A protein surface that mixes aromatic and aliphatic side chains with charges and exposed backbone poses a double problem: a binder must cover the nonpolar patches without stranding the polar groups between them. The target here, a DJ-1/PfpI family protein from Legionella pneumophila, offers such a surface to a nanobody of 116 residues. All structures and outcomes below are computed, with effects on binding inferred from models of the complex rather than measured.

Target sequence: MPTSKKILMIVGDFNEDLEVYFPYQAMLMNNYLIDTVSPGKNKGDFIQTAVHDLDKPHLQSYTEKLGHLFPITADFSKITLKDYDALIIPGGRAAEYQRLNKDILAITRHFHETNKPIACICHGIQILAEALRNPVI

Starting nanobody: QVQLQESGGGLVQAGGSLRLSCAASGNTSSIYNWGWYRQAPGKEREFVAGIFLGYPYYADSVKGRFTISRDNAKNTVYLQMNSLKPEDTAVYYCAAVTYDSRGKYWGQGTQVTVSS

In silico complex, binder last:
Amino acid sequence: MPTSKKILMIVGDFNEDLEVYFPYQAMLMNNYLIDTVSPGKNKGDFIQTAVHDLDKPHLQSYTEKLGHLFPITADFSKITLKDYDALIIPGGRAAEYQRLNKDILAITRHFHETNKPIACICHGIQILAEALRNPVI
Amino acid sequence: QVQLQESGGGLVQAGGSLRLSCAASGNTSSIYNWGWYRQAPGKEREFVAGIFLGYPYYADSVKGRFTISRDNAKNTVYLQMNSLKPEDTAVYYCAAVTYDSRGKYWGQGTQVTVSS
Repeated sequence: MPTSKKILMIVGDFNEDLEVYFPYQAMLMNNYLIDTVSPGKNKGDFIQTAVHDLDKPHLQSYTEKLGHLFPITADFSKITLKDYDALIIPGGRAAEYQRLNKDILAITRHFHETNKPIACICHGIQILAEALRNPVI
Repeated sequence: QVQLQESGGGLVQAGGSLRLSCAASGNTSSIYNWGWYRQAPGKEREFVAGIFLGYPYYADSVKGRFTISRDNAKNTVYLQMNSLKPEDTAVYYCAAVTYDSRGKYWGQGTQVTVSS
């Protein structure tokens, strides 16, 4: 049997809850391996997810309620990018600070430059947009 | 609300095996992540093994030697510890994360002592 595809998912505090849980389970249901990582976090740590608070439609942006603890299953500092076949970038409030993180941007560029799939959900597209802003790098 | 009780600790010689159990009671159907952590004297609590949505993951120091598993019928999680080393000596804690809670529930711990 060929080796299962291995997916890297970059997560962070205040990712949208459904946008981490759904893709995570979808990859497992398709027999892919998937690792979750976040800068500064190791196996056994967690991120805190968030859920859009839709009760305030008069505001120009959303607020959120706390979601769940979502586990980190691999050490960010120890990942070997060549071992991964695709990248998933969930959205939510996390994108606001993740798009400023040089390590996350460098990882995103690796998948782009090696022609590996990148899936962005909701505000996760901000990371991809920032990673690709400077084509000479 | 969930209560966790560890058992199965004890004294064992290096190279030996132990199986830890963690029985959950209360609102156990809401648990989606189980974990084992350990704390040696004078050290911080460290991650050992976890099950997230039925899929196990391990600290590098125990991978290949320890196996985490779950018995759905008994609301119990196990840690099979093989090829034990003196460095594995610690109090082992079970943890669970539930849909209804922001934090983790912890057991009271069980002592594992591995003699050389």

Residues are numbered sequentially along each chain, without an antibody numbering scheme. Initially, the nanobody's CDR2 loop lies against the target's helical residues Tyr21, Tyr24, Gln25 and Leu28, while CDR1 and CDR3 reach the strand residues Phe46, His68 and Leu69. The framework meets the target around Lys43 and Gly44. Each variant carries one mutation and is compared with the parent, the best design at that point.

## Y32N in CDR1

Y32N brings a probable improvement in binding. The binder's Tyr32 packs against the target's Tyr21 and His68 and hydrogen-bonds to the backbone of Leu69. Asparagine gives up these contacts for a hydrogen bond to Tyr21, which suggests that a compact polar group suits this spot better than a ring. The variant becomes the parent.

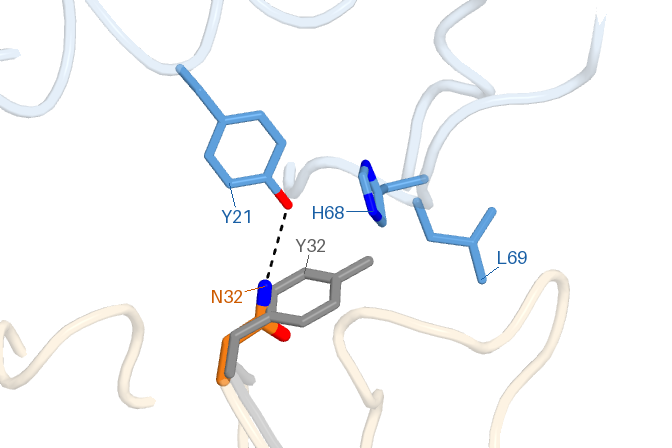
Y32N beside the target's Tyr21, His68 and Leu69, with the old side chain gray, the new one orange and target residues blue. In every panel, a dashed line is a polar contact in that particular model; the discussion ignores those that don't recur across predictions.

## L53F in CDR2

The predicted consequence of L53F is a loss of affinity. Leucine rests on the target's Tyr24 and Gln25, and phenylalanine extends that reach to Tyr21, Phe70 and Pro71. However, the binder's Asn32 loses its bond to Tyr21, and its Val97 leaves the target's Leu69. The ring may crowd a patch that the binder's Phe52 already covers. Leucine stays.

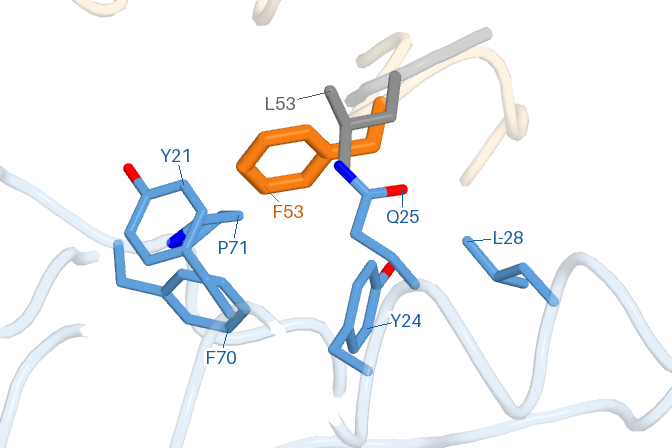
L53F among the target's Tyr21, Tyr24, Gln25, Leu28, Phe70 and Pro71.

## G103R in CDR3

With G103R, modelled binding stays where it was. Glycine only grazes the target's Leu69, and arginine does no more, so the added charge apparently finds no partner. The mutation is not adopted.

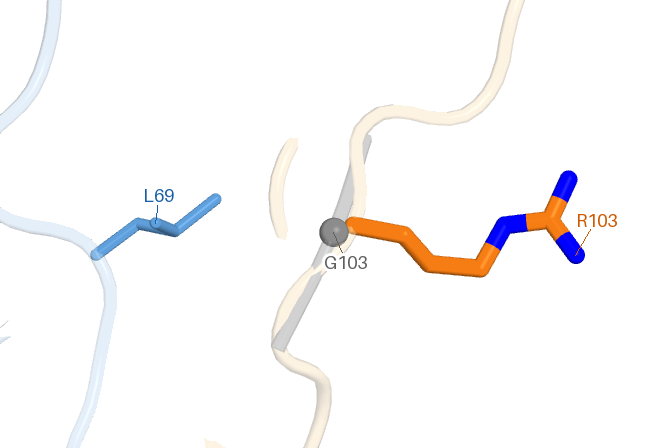
G103R near the target's Leu69.

## Y57F in CDR2

Y57F probably impairs binding. Both rings pack against the target's Thr73, and they differ only by a hydroxyl. Elsewhere, the binder's Tyr99 gains contact with the target's His68, but the framework's Asp60 loses its salt bridge to the target's Lys78. The hydroxyl may help seat this polar edge of the interface, and tyrosine is retained.

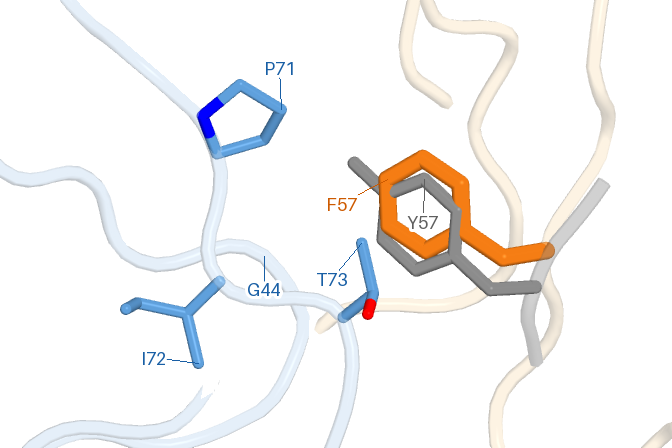
Y57F with the target's Gly44, Pro71, Ile72 and Thr73.

## S101G in CDR3

For S101G, the computed result is a large loss of affinity. Serine merely brushes the target's His68, and glycine brushes His68 and Leu69. Farther away, the binder's Leu53 shifts from the target's Tyr24 to Tyr21, and the salt bridge from Asp60 to the target's Lys78 breaks. Local contacts explain little, but glycine's backbone freedom could loosen CDR3 and disturb the whole fit. The parent stands.

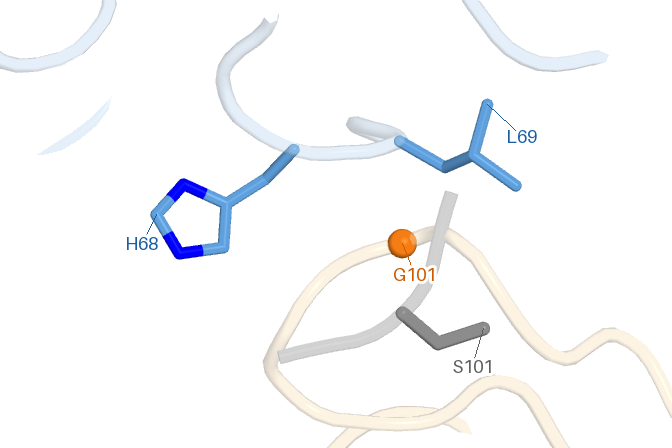
S101G beside the target's His68 and Leu69.

## Y55V in CDR2

When it comes to Y55V, predicted binding holds level. Valine packs on the target's Leu28 as tyrosine does, so a small hydrophobic group seems sufficient. Its neighbours rearrange: the binder's Phe52 trades the target's Tyr21 and Tyr24 for Gly44 and Phe46, Leu53 picks up Tyr21, and Asn32 loses its hydrogen bond. With no net benefit, the variant is set aside.

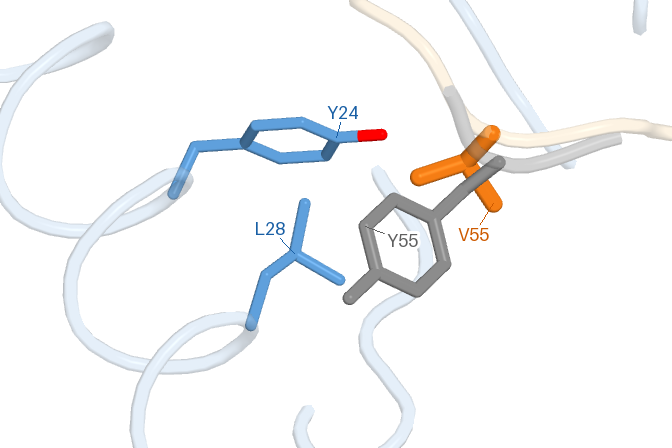
Y55V with the target's Tyr24 and Leu28.

## S101A in CDR3

S101A is probably neutral for binding. A glancing contact with the target's His68 gives way to an equally faint one with Gly67, while the binder's Tyr99 settles against His68. Since alanine is tolerated and glycine is not, the backbone restraint supplied by a beta carbon appears to matter more than the hydroxyl. Serine remains.

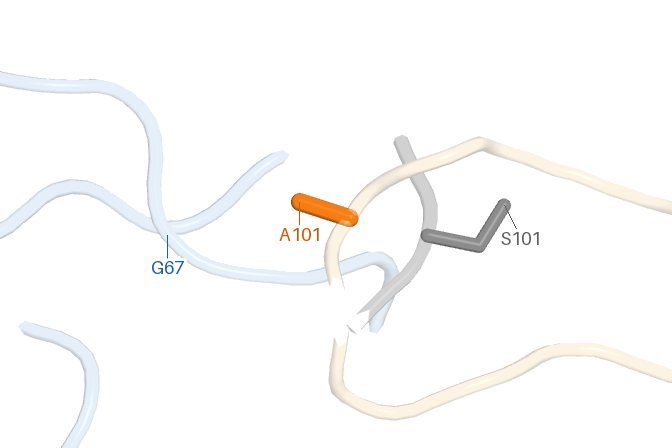
S101A near the target's Gly67.

## R102S in CDR3

R102S makes no appreciable difference to predicted affinity. Although Arg102 touches the target's Leu66 in the starting design, it has no persistent contact in this parent, and neither does serine. The binder's Leu53 gains contact with the target's Tyr21, to no evident advantage. Arginine is kept.

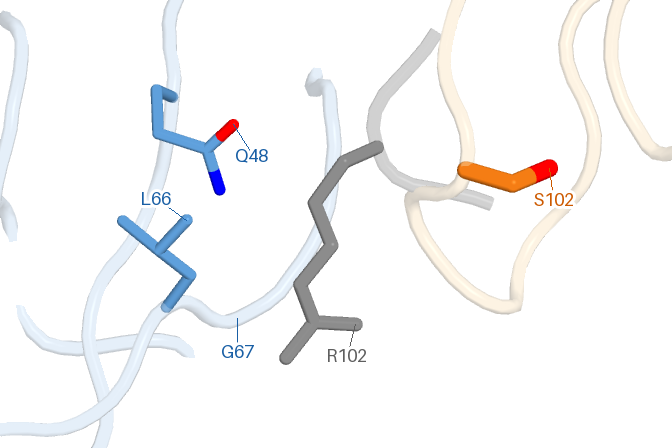
R102S with the target's Gln48, Leu66 and Gly67.

## N33W in CDR1

With N33W, binding is expected to strengthen. Asparagine lies against the target's Phe46, whereas tryptophan spans both Phe46 and Pro71. The binder's Tyr57 also gains packing against the target's Lys43. A broad indole is plausibly a better cover than a small amide for an aromatic ring and a proline. This variant, carrying Y32N and N33W, becomes the parent.

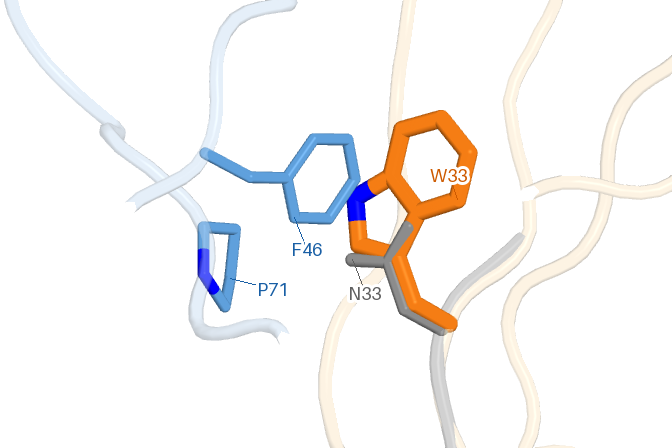
N33W against the target's Phe46 and Pro71.

## Y57L in CDR2

Y57L is a probable setback for binding. Leucine preserves the packing on the target's Lys43 and Thr73, while contact with its Gly44 passes from the binder's Tyr37 to Trp33. These changes do not readily explain the loss, although leucine, like phenylalanine, offers no polar group to a polar neighbourhood. The mutation is discarded.

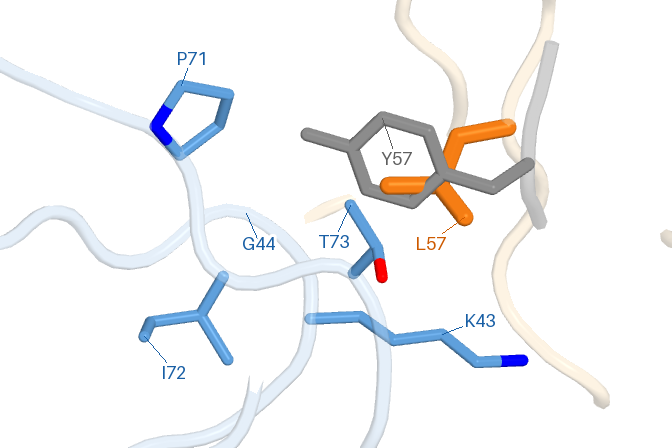
Y57L with the target's Lys43, Gly44, Pro71, Ile72 and Thr73.

## Y55W in CDR2

The modelled effect of Y55W is a drop in affinity. Tryptophan packs on the target's Leu28 just as tyrosine does, so the contacts reveal no cause. Given that valine was tolerated in the earlier parent, the indole may simply be too bulky. Tyr55 stays.

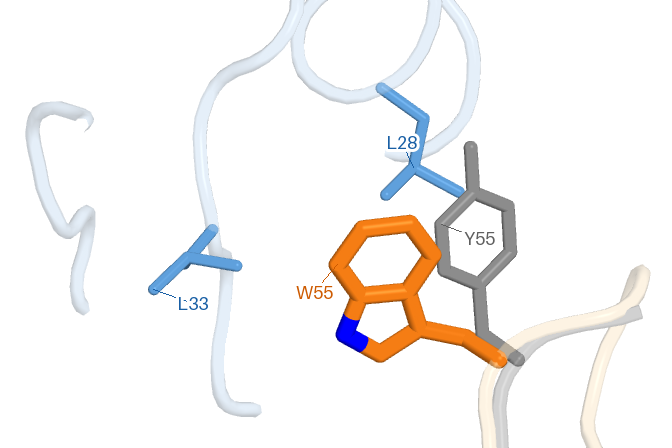
Y55W beside the target's Leu28 and Leu33.

## Y57F alongside Trp33

When Y57F is made in the parent containing Trp33, predicted binding gets worse. Phenylalanine keeps the contact with the target's Thr73 but loses that with Lys43. The salt bridge to Lys78 survives this time, so its rupture cannot be the general explanation. Every replacement tried here removes the hydroxyl, which implicates that group even though no hydrogen bond from it is apparent. The parent is unchanged.

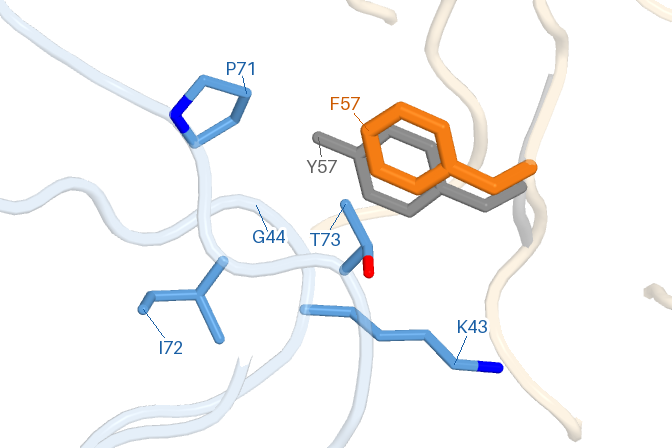
Y57F with the target's Lys43, Gly44, Pro71, Ile72 and Thr73.

## D100N in CDR3

D100N probably leaves binding unaltered. Acid and amide alike only skim the target's His68, suggesting that the negative charge contributes little here. Aspartate is retained.

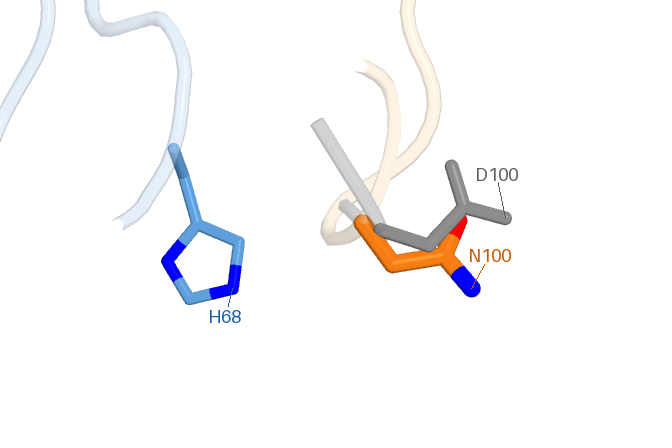
D100N near the target's His68.

## V97Y in CDR3

For V97Y, the prediction is a gain in affinity. Valine packs on the target's Phe46 and Leu69. Tyrosine leaves Phe46, packs on His68 and Leu69, and hydrogen-bonds to the Leu69 backbone, recovering contacts that Tyr32 made at the start. The binder's Tyr99 also gains a hydrogen bond to the target's Asp17 and packing against Tyr21 and His68. The benefit may therefore come both from anchoring the strand and from better placement of CDR3. The variant becomes the parent.

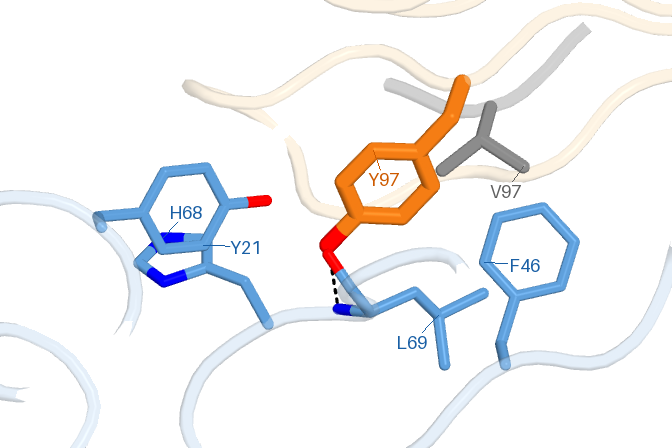
V97Y among the target's Tyr21, Phe46, His68 and Leu69.

## Y99M in CDR3

With Y99M, computed binding remains about the same. Methionine keeps the packing on the target's Tyr21 and His68, but loses both the hydrogen bond to Asp17 and the one from the binder's backbone to His68. Packing thus seems to be the main contribution of this position. The mutation is not carried forward.

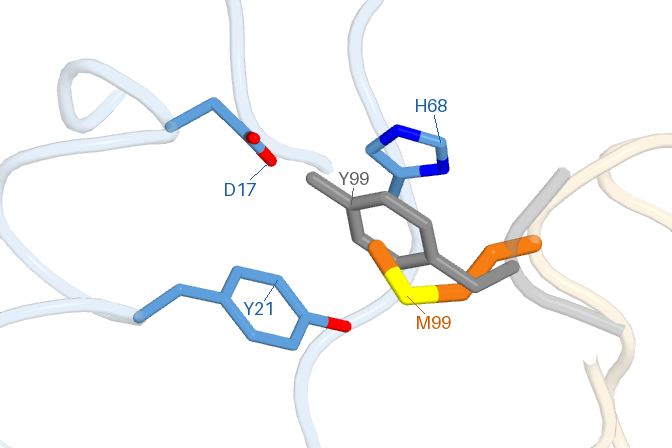
Y99M with the target's Asp17, Tyr21 and His68.

## What the target asks of a binder

The best design combines Y32N, N33W and V97Y. Its interface is modelled with confidence, and it is predicted to bind far better than the starting nanobody.

Final nanobody: QVQLQESGGGLVQAGGSLRLSCAASGNTSSINWWGWYRQAPGKEREFVAGIFLGYPYYADSVKGRFTISRDNAKNTVYLQMNSLKPEDTAVYYCAAYTYDSRGKYWGQGTQVTVSS

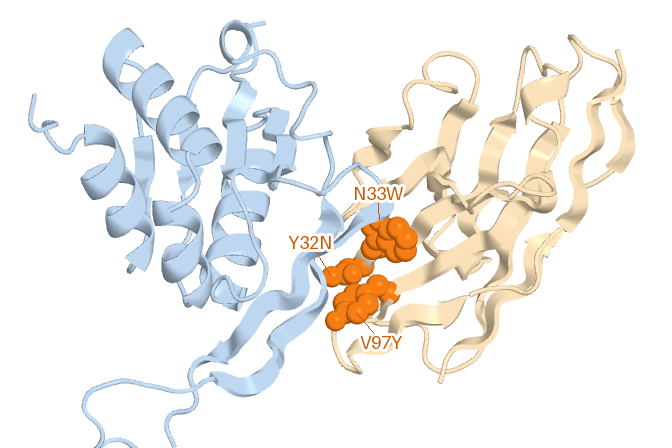
The final complex, with the target pale blue, the binder pale orange and side chains that differ from the start shown as orange spheres.

The predictions favor a broad aromatic at binder position 33, covering the target's Phe46 and Pro71, and a tyrosine at 97 that both packs on and hydrogen-bonds to the strand at His68 and Leu69. Position 32 does better with asparagine than tyrosine, although its bond to Tyr21 does not persist in the final model. Position 57 favors tyrosine beside the target's Lys43 and Thr73, while 99 accepts tyrosine or methionine against Tyr21 and His68.

Phe52 on the target's aromatic patch, Tyr37 and Phe47 near its Gly44, and Asp60 paired with its Lys43 and Lys78 also support the modelled interface, but were never varied. Substitutions at binder positions 100, 102 and 103 made little difference, though Arg102 engages the target's Leu66, Gly67 and His68 in the final model and may matter more there.

Against the helical surface, the models favor restraint: leucine at 53, and tyrosine or valine at 55. They disfavor enlarging these to phenylalanine and tryptophan respectively, placing a purely nonpolar side chain at 57 and, most strongly, introducing glycine at 101.